Researcher: The target is an ArsR family transcriptional regulator from Actinomycetes, possibly just one domain of it: MSADAVFAALGDPTRRHIVETLAAAPATATVLSKDLPMSRQAVAKHLAMLSAAELVSAERRGRETLYTLRLEPLREVTRWVETVGDEWADRLSRLERAIRD

The starting nanobody is: QVQLVESGGGLVQAGGSLRLSCAASRSDVLLLYMGWYRQAPGKQRELVADIGLFGFTKYADSVKGRFTIARDNAKNTAYLQMNSLKPEDTAVYYCNALYYSGPKRDLWGQGTQVTVSS

A model of the two together, with the target as the first chain:
Amino acid sequence: MSADAVFAALGDPTRRHIVETLAAAPATATVLSKDLPMSRQAVAKHLAMLSAAELVSAERRGRETLYTLRLEPLREVTRWVETVGDEWADRLSRLERAIRD
Amino acid sequence: QVQLVESGGGLVQAGGSLRLSCAASRSDVLLLYMGWYRQAPGKQRELVADIGLFGFTKYADSVKGRFTIARDNAKNTAYLQMNSLKPEDTAVYYCNALYYSGPKRDLWGQGTQVTVSS
């Protein structure tokens, strides 16, 4: 897993919001779609990009898919936090607070 | 089951240094933060320092500039470097971590005695 893939996935504010939502609890695409001001197709694209970065996993639960945050790729980012500049430091600080509760 | 294994305490003269370590018993678990609380006799447990998954730190005012916390995510291990120790730092130091497995659960170590003599 590369830090570049993680940065790319987290560069979009909607994807950061999805990650913050999943940090509180796993959620279905239906729940995520209800809480976002965008089409279901747009949500699916964001989830696909997060899944490609291995930041979410999907588990079939009957007729629904449960998405769970995977934090392991974020370990790579912590090795670079001191070198990524102020913009990313702010973004990572907000994410850390959200995942801590 | 995940346990926190603590080491590094002991007796030291004022002005001295100690380094505490705290390691999760499994490296395949995710700890969202790691840190230390301390409790002196007759006092309430207080935060000393913690460090999050991204490396952001928080320190009690009474230890700022003297203590440094770090973590190694690959080993699920945290370290607390304690410099310029004072008798007032005498306490039992408890490692704490937030374990994420879907639910979030606080983990606590057994505690390590630190005694700073005059």

Modeller: All structures and binding changes here are a model's predictions, not experimental observations.

Researcher: Numbering sequentially along each chain, which way does p.Val29Glu/p.Leu53Gln in the nanobody shift affinity?

Modeller: Sharply downward, by prediction, with no reliable pose. In the starting design, Val29 in CDR1 only grazes the target's Arg75, while Leu53 in CDR2 rests against the target's Leu74. A polar glutamine may suit that greasy neighbour poorly, but the two swaps can't be judged separately.

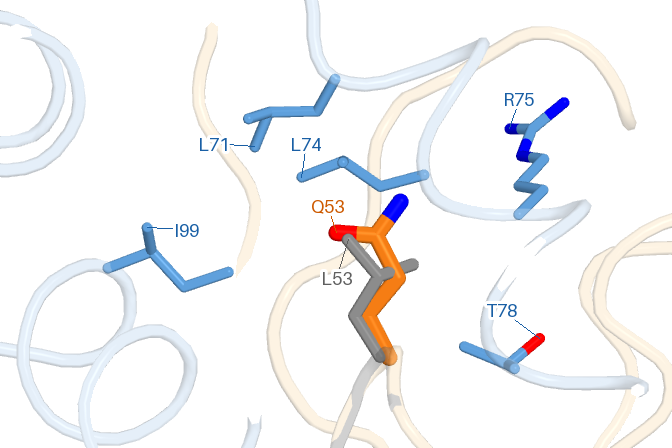
The p.Leu53Gln swap, overlaid on the earlier pose near target Leu74 and Thr78, with the old side chain gray, the new one orange and target residues blue. These views use one predicted model apiece and draw its polar contacts as dashes; the text goes by what most predictions agree on, which may be fewer bonds.

Researcher: Would p.Leu30Ile/p.Phe56Leu be worth keeping?

Modeller: No, predicted binding falls steeply and the placement becomes uncertain. Leu30 in CDR1 touches the target's Leu71 and Arg75. Phe56 in CDR2 spreads over the target's Val81, Ala89, Leu92, Ser93 and Glu96, a helical surface that a smaller leucine might not cover.

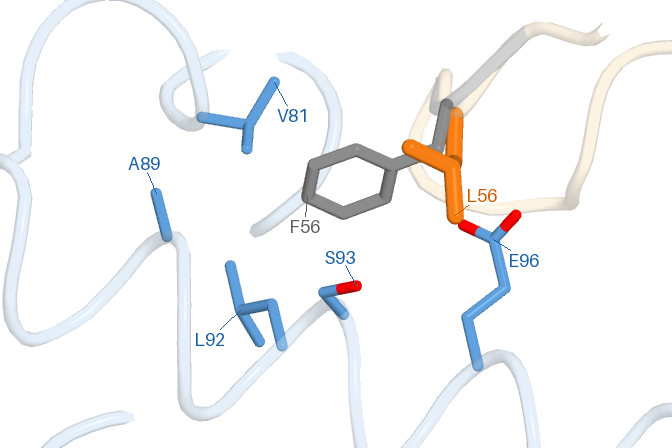
The p.Phe56Leu swap, overlaid on the earlier pose among target Val81, Ala89, Leu92, Ser93 and Glu96.

Researcher: Any binding benefit from p.Leu32Tyr/p.Leu53Ile?

Modeller: None. It's a major predicted liability, without a dependable pose. Leu32 in CDR1 lies against the target's Leu71 and Ile99, where tyrosine may be too bulky. Isoleucine at 53 stays hydrophobic but branches closer to the backbone, which could spoil the fit to the target's Leu74.

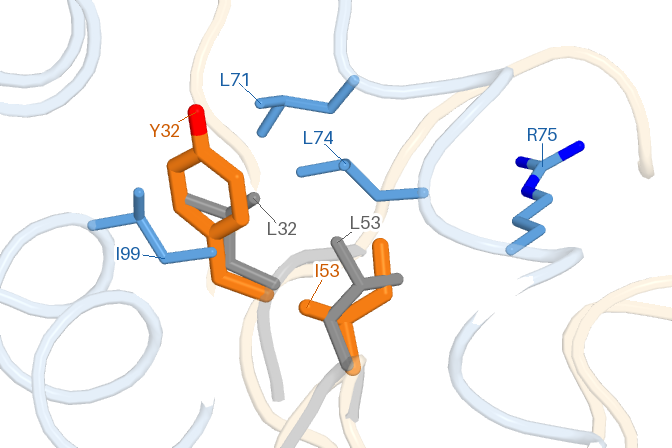
The p.Leu32Tyr/p.Leu53Ile swaps, overlaid on the earlier pose near target Leu71, Leu74 and Ile99.

Researcher: Where does p.Leu53Ala/p.Lys104Leu take affinity?

Modeller: Far lower, the model predicts, and it can't place the nanobody with confidence. Alanine has little reach toward the target's Leu74. Lys104 in CDR3 hydrogen-bonds to the backbone of the target's Ile99, which a leucine side chain cannot do. Either loss could matter.

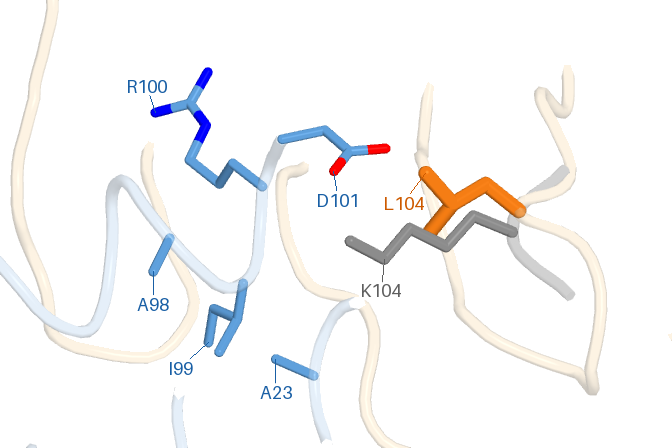
The p.Lys104Leu swap, overlaid on the earlier pose near target Ala23, Ile99 and Asp101.

Researcher: Is p.Leu30Ile/p.Asp106Thr worth adopting?

Modeller: Yes, predicted binding improves, and this variant becomes the current lead. Ile30 keeps the target's Leu71 and Arg75 and adds Glu72. Position 106 in CDR3 makes no lasting contact as either residue. Elsewhere, the backbones of Ser27 and Leu53 gain hydrogen bonds to the target's Arg75 and Thr78 respectively, and Leu32 trades the target's Leu71 for Arg100. Neither swap earns sole credit, but since Ile30 is tolerated here, Leu56 looks the likelier culprit in its earlier pairing.

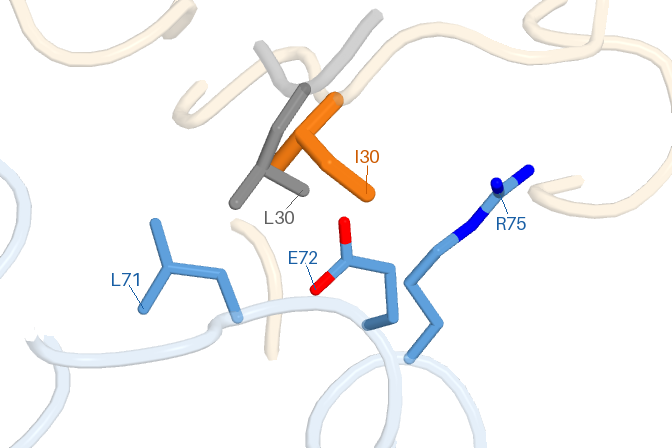
The p.Leu30Ile swap beside target Leu71, Glu72 and Arg75.

Researcher: Does p.Tyr33Glu/p.Asp50Thr bring any benefit?

Modeller: No, it's expected to hurt binding badly, and no convincing pose emerges. Both original residues engage the target's Arg100: Tyr33 in CDR1 lies against it and Asp50 in CDR2 forms a salt bridge. Glutamate supplies a negative charge at a different spot, which apparently can't replace the ring and bridge together.

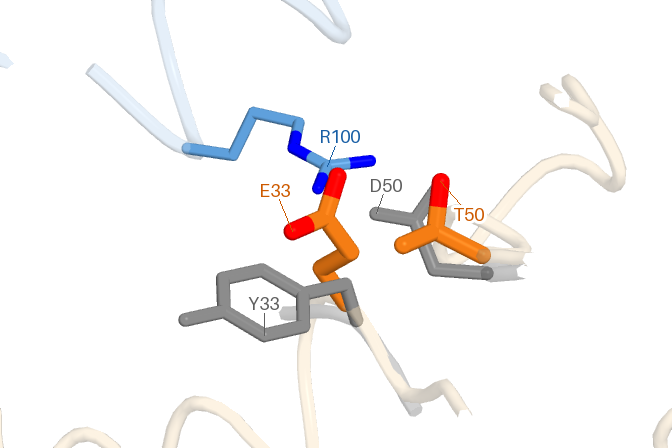
The p.Tyr33Glu/p.Asp50Thr swaps, overlaid on the earlier pose beside target Arg100.

Researcher: In which direction does p.Leu53Phe/p.Phe56Ile move affinity?

Modeller: Steeply down in the prediction, with the pose unresolved. In the current lead, Leu53's backbone hydrogen-bonds to the target's Thr78 and Glu96. Phe56's backbone also bonds to Glu96, while its ring covers the patch around the target's Leu92. Both replacements are hydrophobic, so I suspect this loop needs particular shapes to hold its backbone in place.

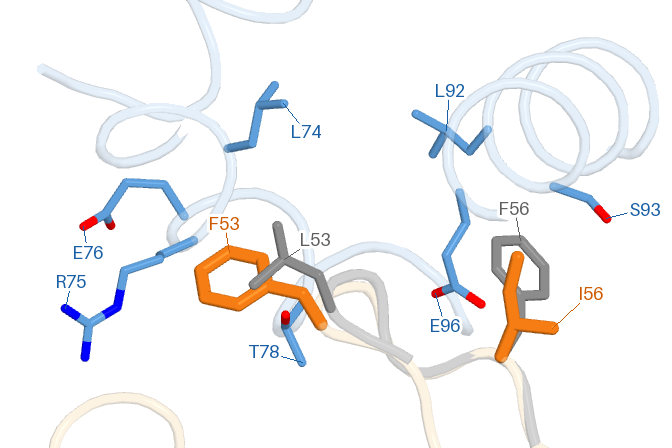
The p.Leu53Phe/p.Phe56Ile swaps, overlaid on the earlier pose near target Leu74, Thr78, Leu92 and Glu96.

Researcher: Should we keep p.Tyr99Phe/p.Thr106Ser?

Modeller: No, modelled binding declines greatly. Neither CDR3 position holds a stable contact with the target before or after. Yet Leu32 loses the target's Arg100, and Phe56 loses its backbone hydrogen bond to the target's Glu96. The effect may be indirect, through loop shape; the contacts don't explain its size.

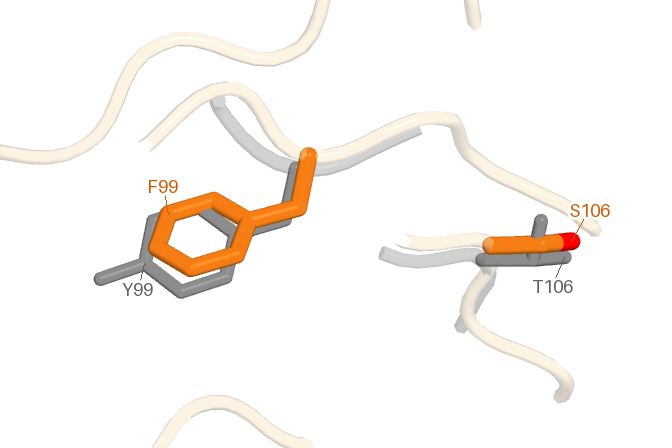
The p.Tyr99Phe/p.Thr106Ser swaps, with no target residue close enough to draw.

Researcher: Is anything gained with p.Asp50Tyr/p.Leu53Ser?

Modeller: Nothing. The predicted cost is large, and there's no trustworthy pose. Tyrosine removes the charge that pairs with the target's Arg100. Serine could still make Leu53's backbone bonds to the target's Thr78 and Glu96, but its small polar side chain may support the loop less well.

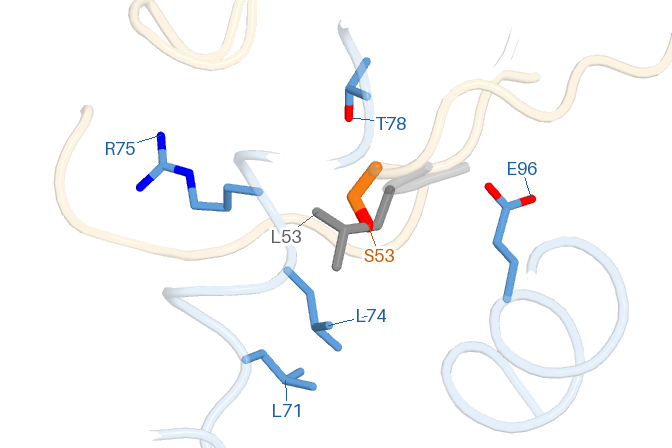
The p.Leu53Ser swap, overlaid on the earlier pose near target Leu74, Thr78 and Glu96.

Researcher: How does affinity respond to p.Leu32Ile/p.Gly55Arg?

Modeller: It's predicted to rise, so both swaps join the current lead. Ile32 retains the target's Ile99 and Arg100 and regains Leu71. In CDR2, Gly55's backbone bond to the target's Glu96 gives way to Arg55 leaning on the target's Thr78. Leu53, Phe54 and Tyr100 pick up the target's Leu74, Val81 and Leu69 respectively. Meanwhile Ser27 loses its bond to the target's Arg75, and Phe54 and Phe56 let go of the target's Ile99 and Val81 respectively. Better hydrophobic packing overall is a plausible reason, though I can't assign it to one swap.

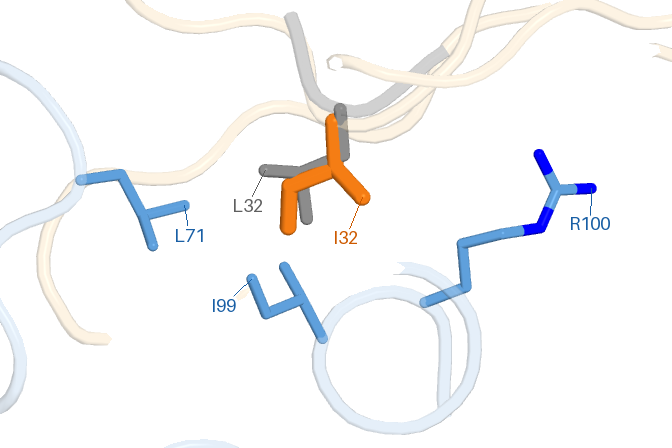
The p.Leu32Ile swap beside target Leu71, Ile99 and Arg100.

Researcher: Would p.Arg55Ile/p.Phe56Tyr be worth carrying forward?

Modeller: No, computed binding is much weaker and the pose is doubtful. Isoleucine is shorter and more rigid than the arginine resting on the target's Thr78. Tyrosine adds a hydroxyl to the ring lying on the target's Leu92, Ser93 and Glu96, where it may lack room or a partner.

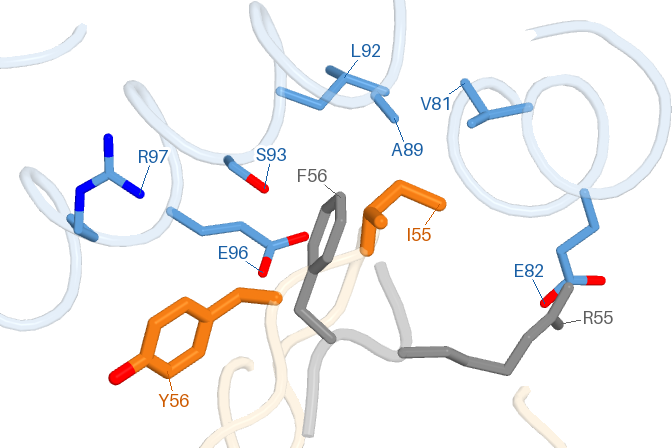
The p.Arg55Ile/p.Phe56Tyr swaps near target Val81, Glu82, Leu92, Ser93 and Glu96.

Researcher: Any benefit from p.Lys58Phe/p.Lys104Glu?

Modeller: None. It's a severe predicted liability, leaving no credible pose. Lys58 in CDR2 sits near the target's Arg100, so removing that positive charge could relieve repulsion. But Lys104 hydrogen-bonds to the backbone of the target's Ala23 and Ile99, and glutamate can't donate such bonds. That loss, or the new ring at 58, may outweigh any relief.

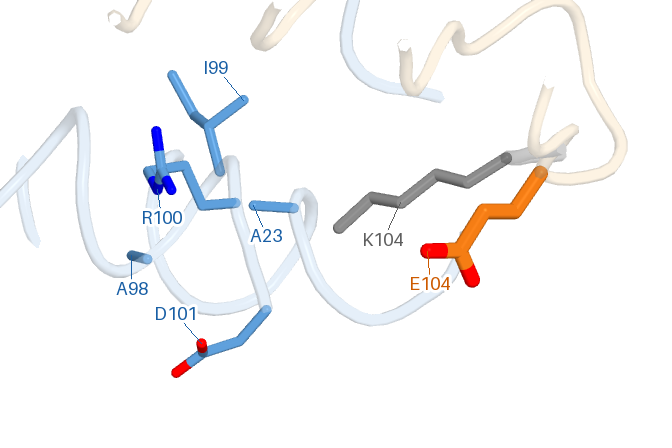
The p.Lys104Glu swap, overlaid on the earlier pose near target Ala23, Ile99 and Asp101.

Researcher: Which way does affinity go with p.Val29Thr/p.Ile30Leu?

Modeller: Upward, by prediction, making this variant the current lead. Thr29 only brushes the target's Arg75, as valine did. The restored Leu30 keeps the target's Leu71 and Arg75 but drops Glu72. Farther off, Leu53 and Phe54 settle against the target's Thr78, and Arg55 leaves it to form a salt bridge with the target's Glu82. Leu53's backbone bond to Thr78 goes, as does Tyr100's bond to the backbone of the target's Leu69. The gain may come from CDR2 reseating, since the swapped residues add no contacts themselves.

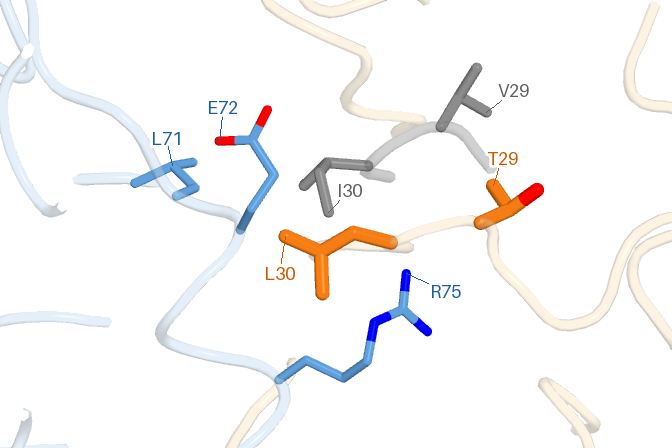
The p.Val29Thr/p.Ile30Leu swaps beside target Leu71, Glu72 and Arg75.

Researcher: Does p.Arg55Trp/p.Lys58Tyr deserve a place?

Modeller: No, predicted binding drops heavily, with no firm placement. Arg55 now lies along the target's Val81 and Glu82, and tryptophan can't reproduce its salt bridge to the latter. Tyrosine at 58 removes the like charge near the target's Arg100, but again comes with another swap, so its own effect is unknown.

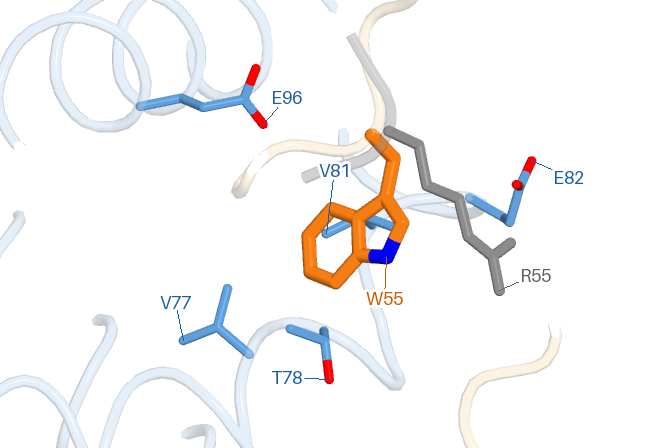
The p.Arg55Trp swap, overlaid on the earlier pose near target Thr78, Val81 and Glu82.

Researcher: Does binding benefit from p.Leu53Ala/p.Tyr100Ser?

Modeller: No, the model predicts a large loss and finds no reliable pose. Leu53 covers the target's Leu74 and Thr78. The nanobody's Tyr100, in CDR3, lies against the target's Leu71 and Glu72, hydrogen-bonding to the backbone of the first and also to the second. Serine keeps a hydroxyl without the ring's reach, so shrinking both residues probably leaves two gaps.

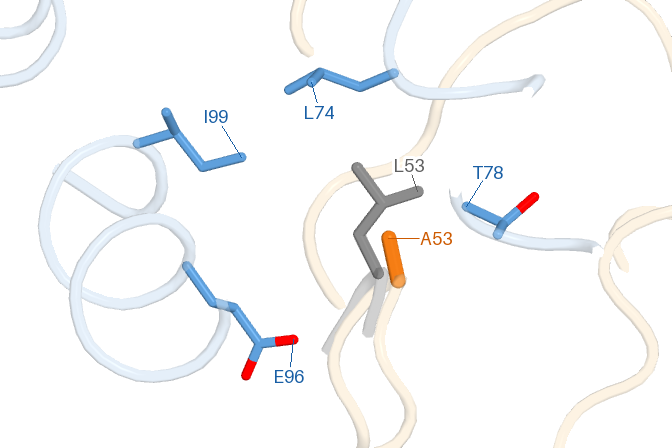
The p.Leu53Ala swap, overlaid on the earlier pose near target Leu74, Thr78 and Glu96.

Researcher: What direction does affinity take with p.Phe54Met/p.Leu98Arg?

Modeller: Strongly downward in the model, with the pose uncertain. Phe54 in CDR2 nestles among the target's Leu74, Val77, Thr78, Val81, Leu92, Leu95 and Glu96, and flexible methionine may fill that largely hydrophobic hollow less well. Leu98 in CDR3 touches the target's Arg100, so arginine there would likely bring like charges together.

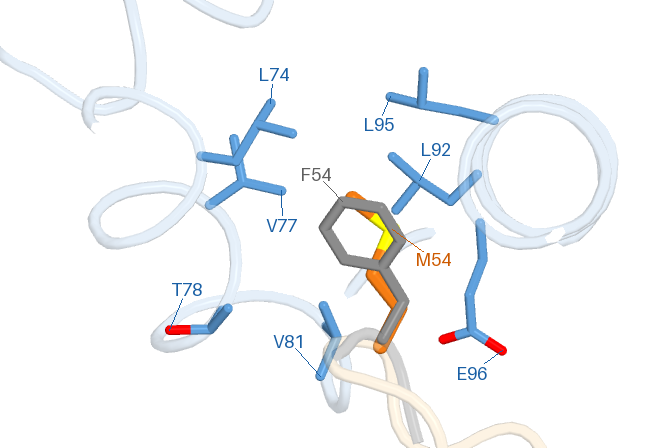
The p.Phe54Met swap, overlaid on the earlier pose among target Leu74, Val77, Val81, Leu92 and Leu95.

Researcher: Would p.Tyr33Asp/p.Leu53Pro be worth keeping?

Modeller: No, expected binding is far poorer, without a dependable pose. Aspartate offers the target's Arg100 a charge but takes away Tyr33's ring. Proline shortens the side chain facing the target's Leu74 and Thr78, and lacks a backbone NH, which could cost the hydrogen bond to the target's Glu96.

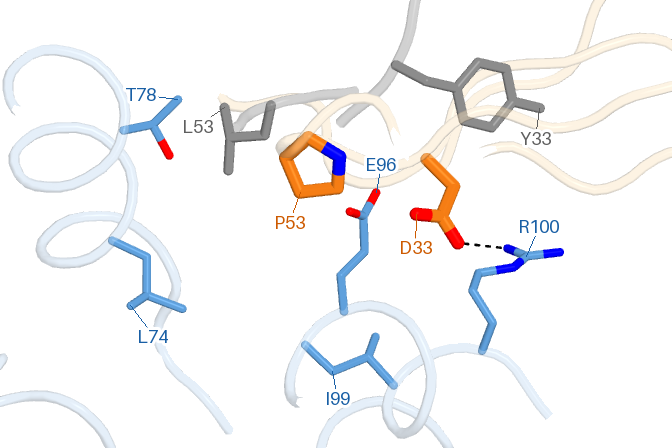
The p.Tyr33Asp/p.Leu53Pro swaps near target Leu74, Thr78, Glu96 and Arg100.

Researcher: Which design comes out best overall?

Modeller: The one carrying p.Val29Thr/p.Leu32Ile/p.Gly55Arg/p.Asp106Thr, with position 30 back at leucine. Its predicted binding is far better than the starting design's, and its interface is modelled with confidence.

Its sequence is: QVQLVESGGGLVQAGGSLRLSCAASRSDTLLIYMGWYRQAPGKQRELVADIGLFRFTKYADSVKGRFTIARDNAKNTAYLQMNSLKPEDTAVYYCNALYYSGPKRTLWGQGTQVTVSS

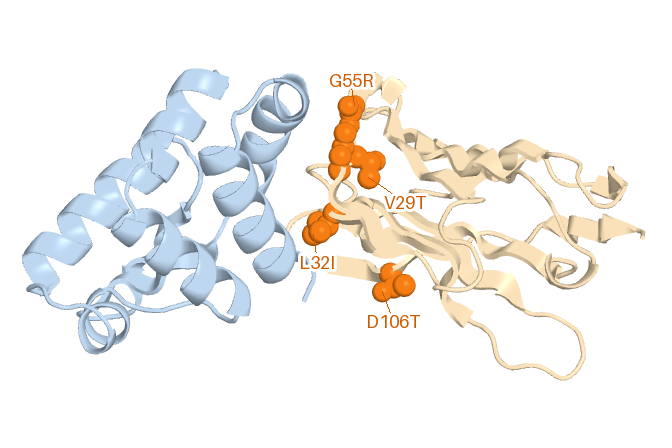
The whole final complex, with the target pale blue, the nanobody pale orange and side chains that differ from the start as orange spheres.

Researcher: What does this target want from a binder?

Modeller: The predictions favor a closely fitted hydrophobic CDR2: Leu53 on the target's Leu74 and Thr78, Phe54 in the hollow beside them, and Phe56 over the target's Ala89, Leu92 and Ser93. Backbone bonds from 53 and 54 hold the target's Glu96, and a positive Arg55 pairs with its Glu82.

They also favor aliphatic residues at 30 and 32, plus Tyr100's ring, around the target's Leu71. The target's Arg100 is best met by aromatic Tyr33, acidic Asp50 and aliphatic Ile32 and Leu98, while Lys104 donates a hydrogen bond to the backbone of the target's Ile99.

The predictions argue against replacing Leu53 or Phe56, even with similar residues, stripping Arg100 of its partners, or removing the lysine at 104. Positions away from the interface can't be assumed safe either. Every variant changes two residues, so each single-position preference remains an inference.